# Mutating an antibody Fv against a winged helix-turn-helix regulator

The target is a bacterial winged helix-turn-helix transcriptional regulator.

Target sequence: MLDRLFGNRTASRVLLYLRRYGEGYPSGIASTFGLGLRSVQLQLEKLEAEGIIASRMKGRTRVFSWNPSWPLLDELKGLLDRAFDYMDPEEIEKHYMQRTRPRRRGKPVDDQR

Starting Fv, with VH and VL each numbered sequentially: VH: EVQLVQSGAEVKKPGASVKVSCKASGYSFTLLSIHWVRQAPGQGLEWMGRIYPSSGDTNYAQKFQGRVTMTRDTSISTAYMELSRLRSDDTAVYYCARGLYDYWGQGTLVTVSS VL: QSVLTQPPSVSEAPRQRVTISCSGSSSLSSKAPIHWYQQLPGKAPKLLIYYNSKRPAGVSDRFSGSKSGTSASLAISGLQSEDEADYYCAAYDSSLDVNVFGGGTKLTVL

In silico complex, binder last:
């Protein structure tokens, strides 16, 4: 559905991932969908360059999240919310029902255990 | 496993309001819309409206515009449907369902009698 | 607003095949997917077919769906007494941003 609108599957999956989980790092997104890490990094960099998302360092990991100052953000989130309602239930179960805070080395102190 | 558990049956007088709850479990509550569908005795399914729990955005069937309010509390994964100015033809079983209606609540009987 | 028209009832003998039709009004997009729900007596509806022809996990392959234009059909093969239920088609009306159910079809297994 969104793949052709945004030009490719990696772009649509990055956006849906960020909508579901709030934030993401490139390797976590890539592993969730079985995508190439470089392809995910390129899409994240494009979205950041447009001001749609922003990144911060959590230890040695760059983490991306929505930019609340981007003027069309609520409209984009609304589009993504509708897209989930039309998603195949098997896709939802496979990719969009994971925990929101995966553990890994270099996470912020409040994410460490 | 996904579950939608609704509040219990209600008996109301004409002119009153009713608020039915729908507690979701087994998935991220904000992932999918919640729809409300009612069924009068011996009748078919009637779509009332939908809420997106993430934003709180709603859309209602024209028939219920002005009488129905759909809300949610994301802290307890619960959706609500409130129907006001009840009349006897509002007697029905009220269902909540998620997204593509792949999971439904058990239904809540609301009886409106004088 | 779009209307989905179903026959009020159908019946057929055990082990036979039955079809239930669902016809959309001209205001419904011919590309709108049709979904099917089974409602057993006294129970909540259950998703049976989605996106015209897909079956969710746990639904028997005796149930199949198809669509041509604004007309859709649910087929049930190898009829069993447990198939006695009401069957509803549904679609999204994008012009009004609402969902629509058909009037329902009562299936009797004779």
């Amino acid at each position: 559905m969104l793949d052709r609108l945004f030009g490719n599957r990696t772009a649509s999956r990055v956006l849906l991932y960020l909508r579901r989980y709030g934030e993401g790092y490139p390797s976590g997104i890539a592993s969730t969908f079985g995508l190439g890490l470089r392809s995910v990094q390129l899409q994240l960099e494009k979205l950041e360059a447009e001001g749609i998302i922003a990144s911060r360092m959590k230890g040695r990991t760059r983490v991306f999240s929505w930019n609340p100052s981007w003027p069309l953000l609520d409209e984009l989130k609304g589009l993504l919310d509708r897209a989930f309602d039309y998603m195949d239930p098997e896709e939802i179960e496979k990719h969009y029902m994971q925990r929101t805070r995966p553990r890994r080395r270099g996470k912020p102190v409040d994410d460490q255990r | 496993e996904v579950q939608l558990v609704q509040s219990g049956a209600e008996v109301k007088k004409p002119g009153a309001s009713v608020k039915v709850s729908c507690k979701a479990s087994g998935y991220s509550f904000t992932l999918l819309s919640i729809h409300w569908v009612r069924q009068a005795p011996g009748q078919g399914l009637e779509w009332m409206g939908r809420i997106y729990p993430s934003s709180g955005d709603t859309n209602y069937a024209q028939k219920f515009q002005g009488r129905v309010t759909m809300t949610r509390d994301t802290s307890i994964s619960t959706a609500y449907m409130e129907l006001s100015r009840l009349r006897s033809d509002d007697t029905a079983v009220y269902y909540c369902a998620r997204g593509l209606y792949d999971y439904w609540g058990q239904g809540t009987l609301v009886t409106v009698s004088s | 607003q779009s209307v989905l028209t179903q026959p009020p009832s159908v019946s057929e003998a055990p082990r036979q095949r039955v079809t239930i039709s669902c016809s959309g009004s001209s205001s419904l997009s011919s590309k709108a997917p049709i979904h099917w729900y089974q409602q057993l007596p006294g129970k909540a509806p259950k998703l049976l077919i989605y996106y015209n022809s897909k079956r969710p996990a746990g639904v028997s392959d005796r149930f199949s769906g198809s669509k041509s234009g604004t007309s859709a059909s649910l087929a049930i093969s190898g009829l069993q007494s447990e198939d006695e239920a009401d069957y509803y088609c549904a679609a999204y009306d994008s012009s009004l941003d609402v969902n629509v159910f058909g009037g329902g079809t009562k299936l009797t297994v004779l």

All structures and outcomes described here were computed, and none was measured.

## 1. VH Leu31Asp and VL Asp97Glu

In the starting Fv, the first reference, VH Leu31 lay against target Arg20, Phe84 and Tyr96, and VL Asp97 formed a salt bridge with target Arg82. A first look at Leu31Asp with Asp97Glu predicted much weaker binding. No reliable pose emerged, and both mutations were dropped. A carboxylate among aromatic rings was a plausible liability, although the longer Glu97 may also have contributed.

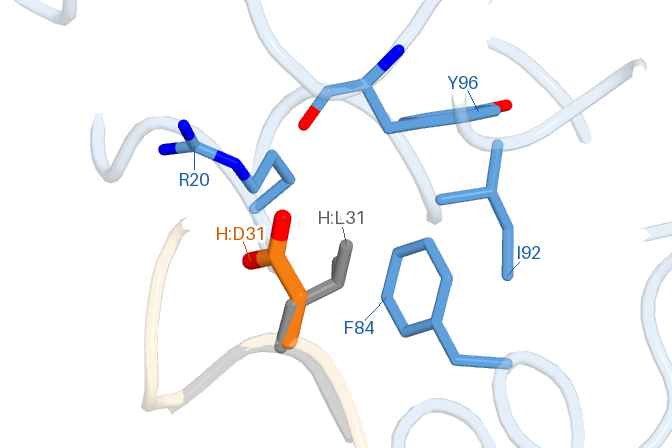
VH Leu31Asp laid onto the reference pose, with the old side chain gray, the new one orange, and target Arg20, Phe84, Ile92 and Tyr96 blue. In every panel, a dashed line is a polar contact in that particular model; the description keeps to bonds found in a majority of the models.

## 2. VH Ser33Val

VH Ser33 hydrogen-bonded to target Asp85 through both backbone and side chain. After Ser33Val, the Fv was expected to bind far more loosely. The discarded design could not be placed with confidence. Valine has no hydroxyl and probably crowded the carboxylate with a nonpolar branch.

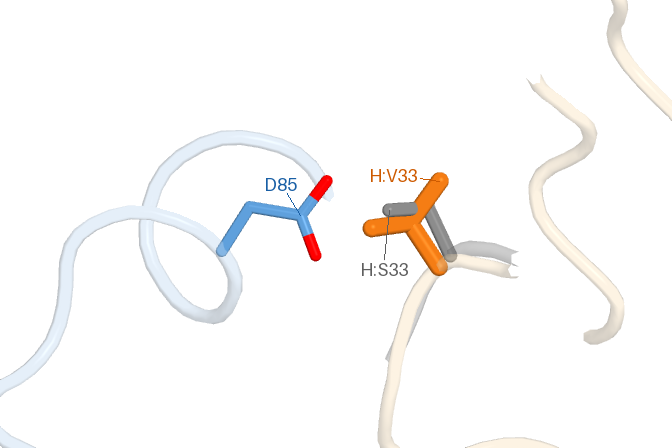
VH Ser33Val laid onto the reference pose beside target Asp85.

## 3. VH Leu100Tyr

VH Leu100, in CDR-H3, rested on target Pro89. With Leu100Tyr, predicted affinity fell below that of the reference, so leucine stayed. The binding geometry was uncertain, but the long, rigid phenol may have fitted less well than a compact aliphatic group.

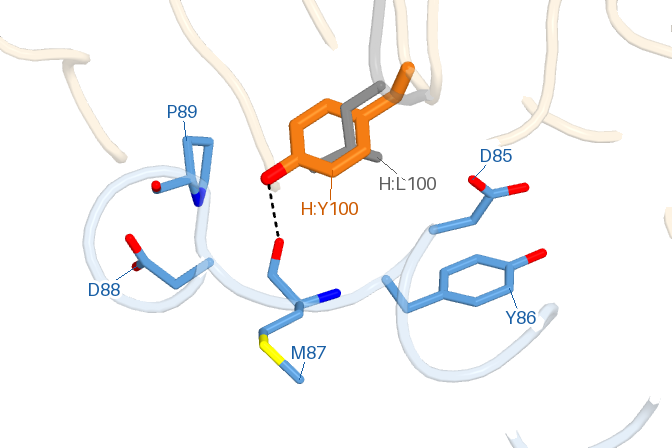
VH Leu100Tyr with target residues Asp85 through Pro89.

## 4. VH Leu31Phe

Leu31Phe placed an aromatic ring where VH Leu31 met target Arg20, Phe84 and Tyr96. The mutation was evaluated and predicted to hurt binding severely. It gave no dependable pose and was rejected. Hydrophobicity alone was apparently insufficient here, and shape probably mattered too.

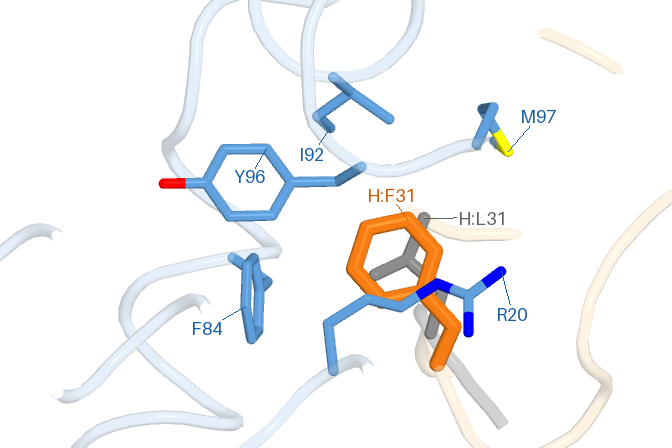
VH Leu31Phe among target Arg20, Phe84, Ile92, Tyr96 and Met97.

## 5. VH Tyr27Leu

VH Tyr27, in CDR-H1, only grazed target Met97. When Tyr27Leu was introduced, computed binding declined steeply. The complex could not be modeled reliably, and tyrosine was retained. So marginal a contact did not explain the loss; the ring may also have supported the loop's conformation.

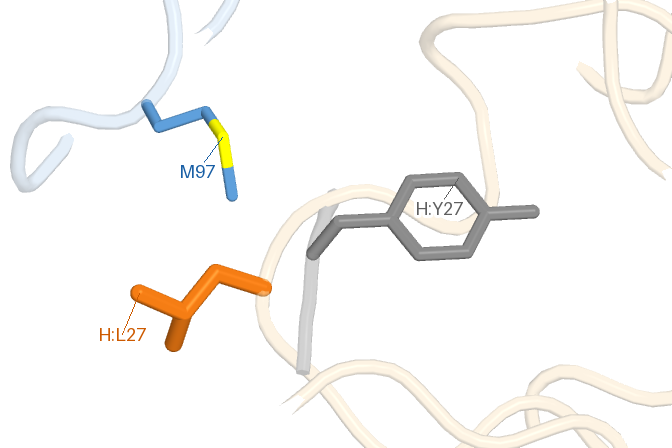
VH Tyr27Leu laid onto the reference pose near target Met97.

## 6. VH Tyr52His

VH Tyr52, in CDR-H2, lay against target Asp81 and Arg82 and hydrogen-bonded to target Asp85. The modeled complex suggested that Tyr52His tightened binding, and this design became the reference.

His52 kept only the contact with Asp81. Elsewhere, VH Asp102 gained contact with target Pro89, while VH Leu31 lost target Tyr96. The smaller ring may have let the Fv settle differently, but the contacts offered no clear explanation.

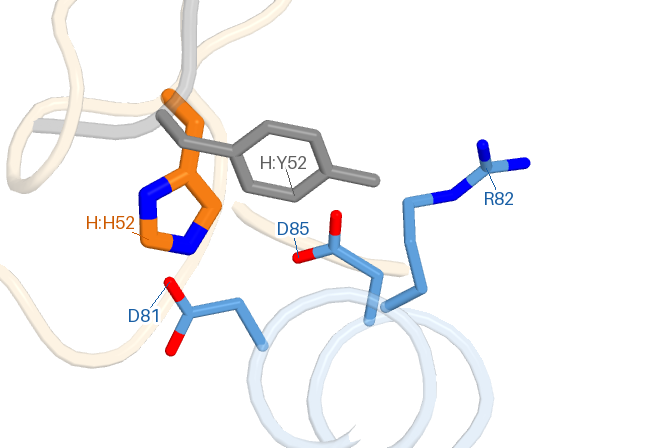
VH Tyr52His with target Asp81, Arg82 and Asp85.

## 7. VH Leu32His and VH His52Asp

VH Leu32 contacted target Phe84, and VH His52 contacted target Asp81. An initial prediction for Leu32His with His52Asp pointed to much poorer binding. No trustworthy pose was found, and neither mutation was kept. Either could have been responsible, since one brought polarity to a hydrophobic contact and the other set an acid beside an acid.

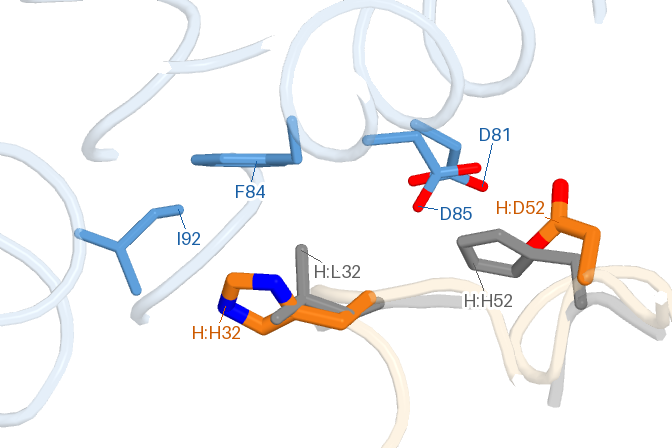
VH Leu32His and His52Asp laid onto the reference pose near target Asp81, Phe84, Asp85 and Ile92.

## 8. VH Tyr27Ser

In the current reference, VH Tyr27 sat against target Met97. After Tyr27Ser, the Fv was predicted to bind more loosely, and the mutation was set aside.

Ser27 merely brushed target Arg20 and Gln98. VH Ser28 took up contact with Met97, and VH Arg98 formed a salt bridge with target Glu93, apparently without making up the loss. Together with design 5, this suggested a need for the aromatic ring.

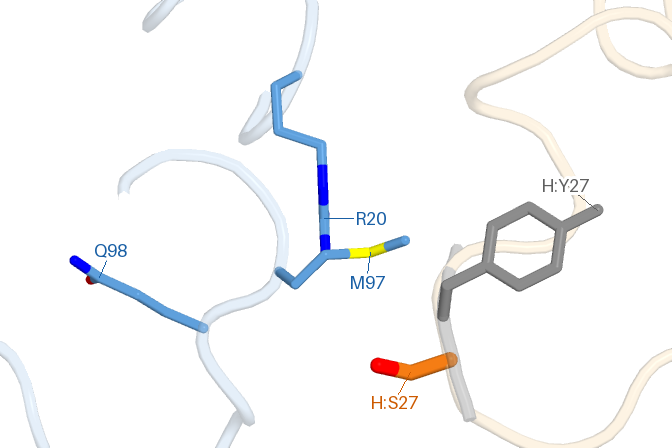
VH Tyr27Ser with target Arg20, Met97 and Gln98.

## 9. VH Leu31Ile and VH Gly99Val

VH Leu31 now touched target Phe84 and Ile92, while VH Gly99 lightly contacted target Asp85. For Leu31Ile with Gly99Val, predicted affinity dropped far below that of the reference. The pose was unresolved and the pair was discarded. Both mutations introduced β-branching, which can crowd a loop backbone, but their effects could not be separated.

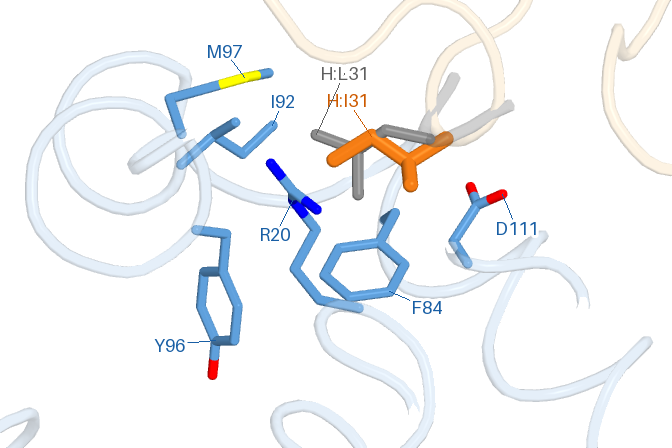
VH Leu31Ile near target Arg20, Phe84, Ile92, Tyr96 and Met97.

## 10. VH His52Arg and VL Tyr50Asp

VH His52 lay beside target Asp81. VL Tyr50, a framework residue, covered target Asp88 and Pro89 and hydrogen-bonded to Asp88. On evaluation, His52Arg with Tyr50Asp was predicted to harm binding greatly, and the reference stood. Without a credible pose the cause remained open: Asp50 may have been repelled by target Asp88 and Glu90, or Arg52 by target Arg82.

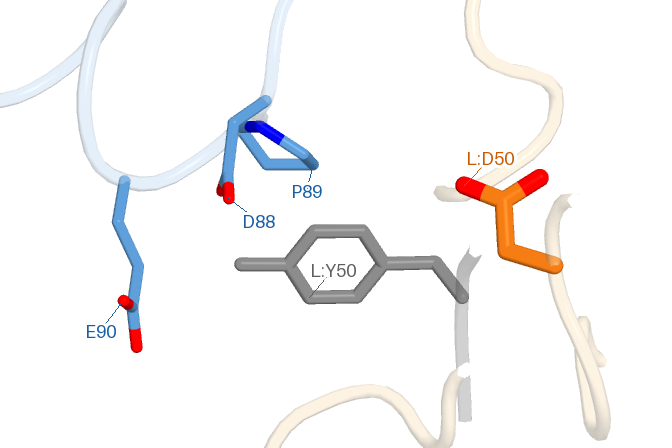
VL Tyr50Asp with target Asp88, Pro89 and Glu90.

## 11. VH Ser54Thr and VL Tyr51Asp

VH Ser54 hydrogen-bonded to target Arg19. VL Tyr51 lay against target Tyr86 and hydrogen-bonded to its backbone. When Ser54Thr and Tyr51Asp were introduced, modeled binding fell sharply. No convincing complex formed, and both were dropped. Threonine preserved a hydroxyl whereas aspartate lacked tyrosine's reach and hydrogen-bond donor, making Asp51 the likelier, though unproven, cause.

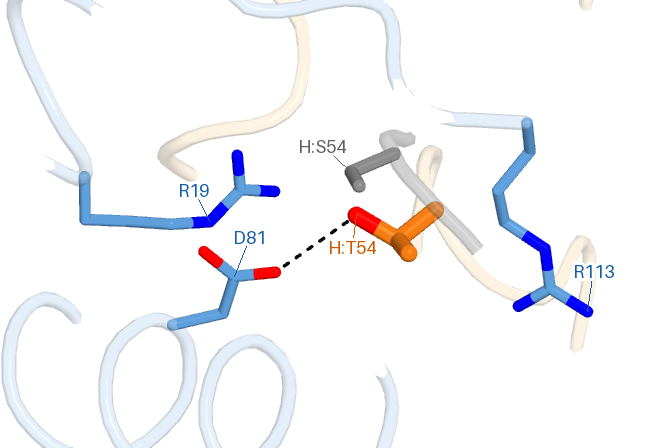
VH Ser54Thr near target Arg19, Asp81 and Arg113.

## 12. VH Asp102Lys

VH Asp102, in CDR-H3, touched target Pro89. The model indicated that Asp102Lys strengthened binding, and the design became the new reference.

Lys102 formed a salt bridge with target Glu93, and neighboring VH Tyr103 gained a hydrogen bond to the same glutamate. This stretch of the target is rich in acids, so reversing the charge probably turned repulsion into attraction.

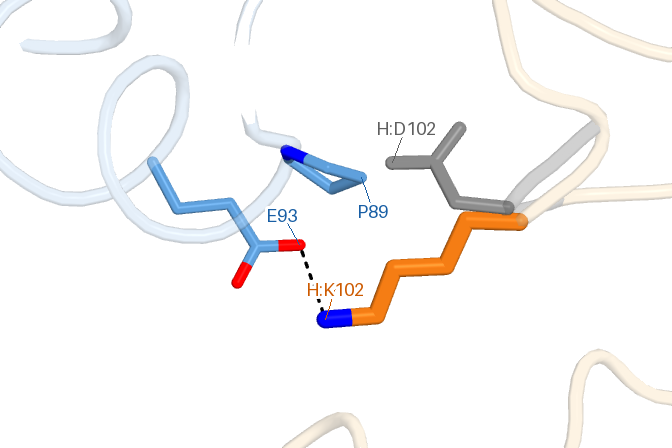
VH Asp102Lys with target Pro89 and Glu93.

## 13. VH Arg98Ala and VL Tyr50Val

VH Arg98 skimmed target Ile92 and Met97, while VL Tyr50 still contacted target Asp88 and Pro89 and hydrogen-bonded to Asp88. A first assessment of Arg98Ala with Tyr50Val predicted improved binding, and both were carried into the reference.

Ala98 made no lasting target contact, and Val50 only grazed Asp88 and Pro89. However, VH Leu100 gained target Tyr86, and VH Tyr103 settled against target Glu93 and Met97. VH Leu32 lost target Ile92, and VL Tyr92 lost a hydrogen bond to target Arg82. Removing bulk may have let CDR-H3 seat better, although this design could not apportion the credit.

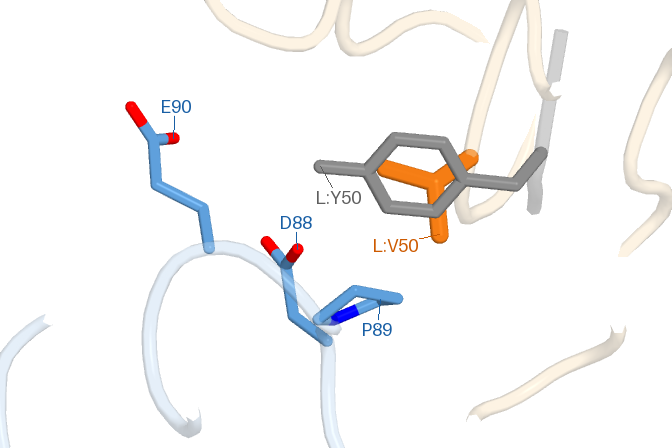
VL Tyr50Val with target Asp88, Pro89 and Glu90.

## 14. VH Phe29Arg and VL Tyr92Ile

VH Phe29 had no persistent target contact, whereas VL Tyr92 leaned on target Tyr86. After Phe29Arg and Tyr92Ile, the Fv was expected to bind much more weakly, and neither was adopted.

Arg29 also stayed clear of the target, Ile92 still reached Tyr86, and VH Leu32 regained target Ile92. These contacts did not account for the decline. Phenylalanine at this VH position commonly anchors CDR-H1 in the domain core, so a structural cost was possible.

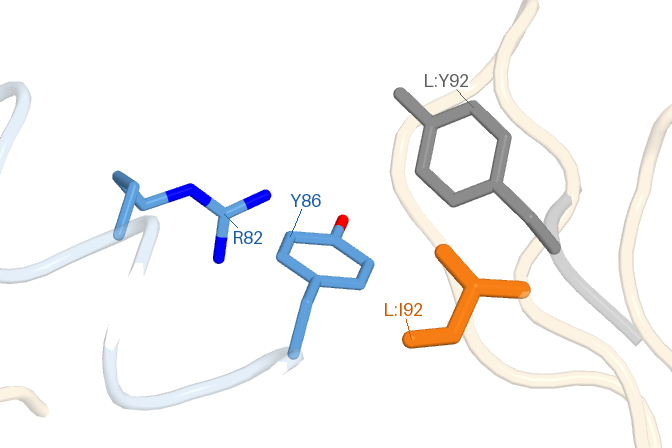
VL Tyr92Ile with target Arg82 and Tyr86.

## 15. VL Tyr51Met

VL Tyr51, in CDR-L2, hydrogen-bonded to the backbone of target Tyr86. With Tyr51Met, computed affinity was greatly reduced relative to the reference, which was retained.

Met51 made only glancing contact with Tyr86. VH Lys102 and VL Val50 drew closer to target Glu93 and Pro89, respectively, and VL Tyr92 recovered its bond to target Arg82. Even so, the lost backbone hydrogen bond seemed to matter more, in keeping with design 11.

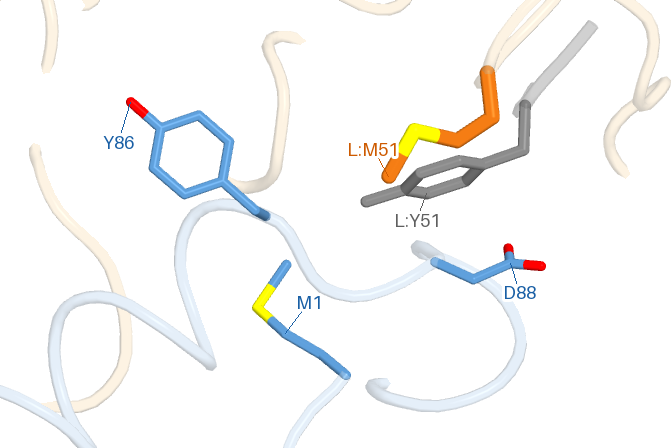
VL Tyr51Met with target Met1, Tyr86 and Asp88.

## 16. VH Ala98Arg

Ala98Arg restored the original residue at VH position 98, where alanine had no stable target contact. Evaluated alone, the reversion was predicted to hurt binding badly, so alanine remained.

Arg98 brushed target Pro89, Ile92 and Met97, and the pose shifted. VH Leu32 gained Ile92 and Met97, and VH Ser33 bonded to target Arg82, but VH Val2, Ser28 and Leu31 lost target Met97, Arg20 and Phe84, respectively. Arginine's bulk probably displaced the Fv. This supported a role for Ala98 in design 13, at least alongside VL Val50.

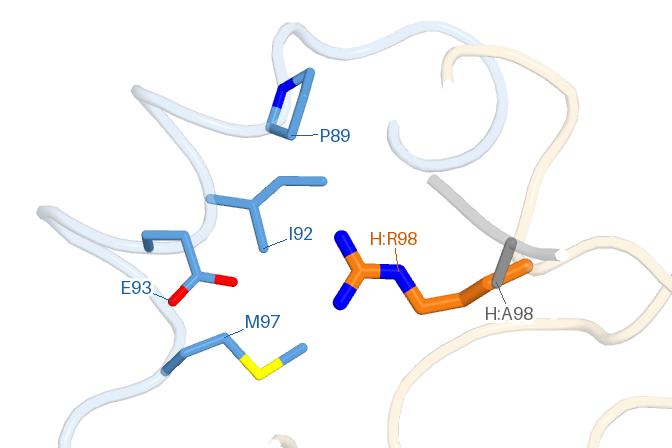
VH Ala98Arg with target Pro89, Ile92, Glu93 and Met97.

## 17. VH Leu32Asn

VH Leu32 rested against target Phe84. When Leu32Asn was introduced, predicted binding deteriorated greatly, and the mutation was rejected.

Asn32 exchanged that nonpolar contact for a hydrogen bond to the Phe84 backbone. The bond probably could not repay the lost hydrophobic burial and the cost of desolvating an amide.

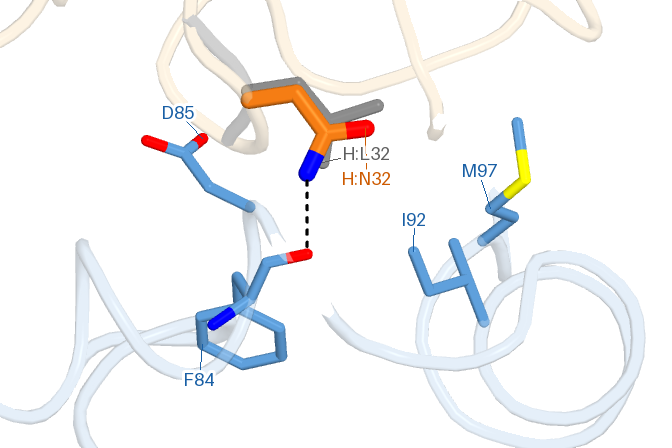
VH Leu32Asn with target Phe84, Asp85, Ile92 and Met97.

## 18. VH Gly99Leu

VH Gly99 now made faint contact with target Pro89. The modeled complex suggested that Gly99Leu loosened binding, so glycine was kept.

Leu99 lodged against target Pro89 and Ile92. VH Leu31 and Leu32 also gained Ile92, and VH Lys102 closed on target Glu93, while VH Val2 lost target Met97. The added contacts left the decline unexplained. CDR-H3 may have needed glycine's backbone freedom, which would also fit design 9.

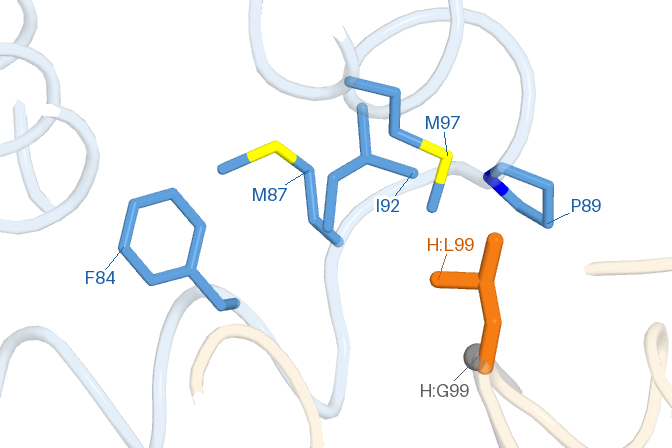
VH Gly99Leu with target Phe84, Met87, Pro89, Ile92 and Met97.

## The final design and the target's preferences

Design 13 was the best overall, carrying VH Tyr52His, Arg98Ala and Asp102Lys and VL Tyr50Val. It had a confidently modeled interface and was predicted to bind far better than the starting Fv.

Final sequence: VH: EVQLVQSGAEVKKPGASVKVSCKASGYSFTLLSIHWVRQAPGQGLEWMGRIHPSSGDTNYAQKFQGRVTMTRDTSISTAYMELSRLRSDDTAVYYCAAGLYKYWGQGTLVTVSS VL: QSVLTQPPSVSEAPRQRVTISCSGSSSLSSKAPIHWYQQLPGKAPKLLIVYNSKRPAGVSDRFSGSKSGTSASLAISGLQSEDEADYYCAAYDSSLDVNVFGGGTKLTVL

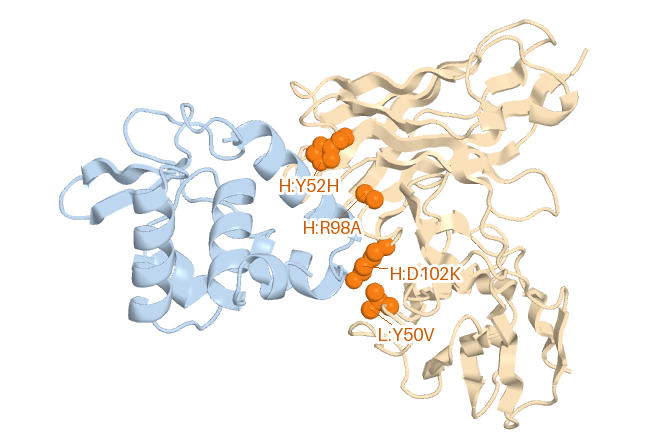
The final complex, with the target pale blue, the Fv pale orange and the side chains that differ from the start as orange spheres.

The predictions favored nonpolar cover for target Phe84, Pro89 and Met97. Leucines at VH 31 and 32 met Phe84, VH Leu100 spanned target Tyr86 and Pro89, and VH Val2, Tyr27, Leu31 and Tyr103 gathered around Met97.

They also favored complementary partners for the polar groups: a small hydroxyl at VH 33 for target Asp85, lysine at VH 102 for target Glu93, and tyrosine at VL 51 for the target Tyr86 backbone. Histidine was preferred to tyrosine at VH 52, beside target Asp81. Further modeled contacts, never tested singly, joined VH Ser54 to target Arg19, VL Asp97 to target Arg82, and VL Lys54 to target Asp88 and Glu90.

The predictions argued against bulk at VH 98 and 99, where alanine and glycine fared best, and against aromatic replacements at VH 31 or 100. They also disfavored removing the ring at VH 27, placing polar residues against target Phe84, and pointing acids at the target's acidic stretch from Asp88 to Glu93. Fit and charge complementarity appeared to matter more than additional contacts.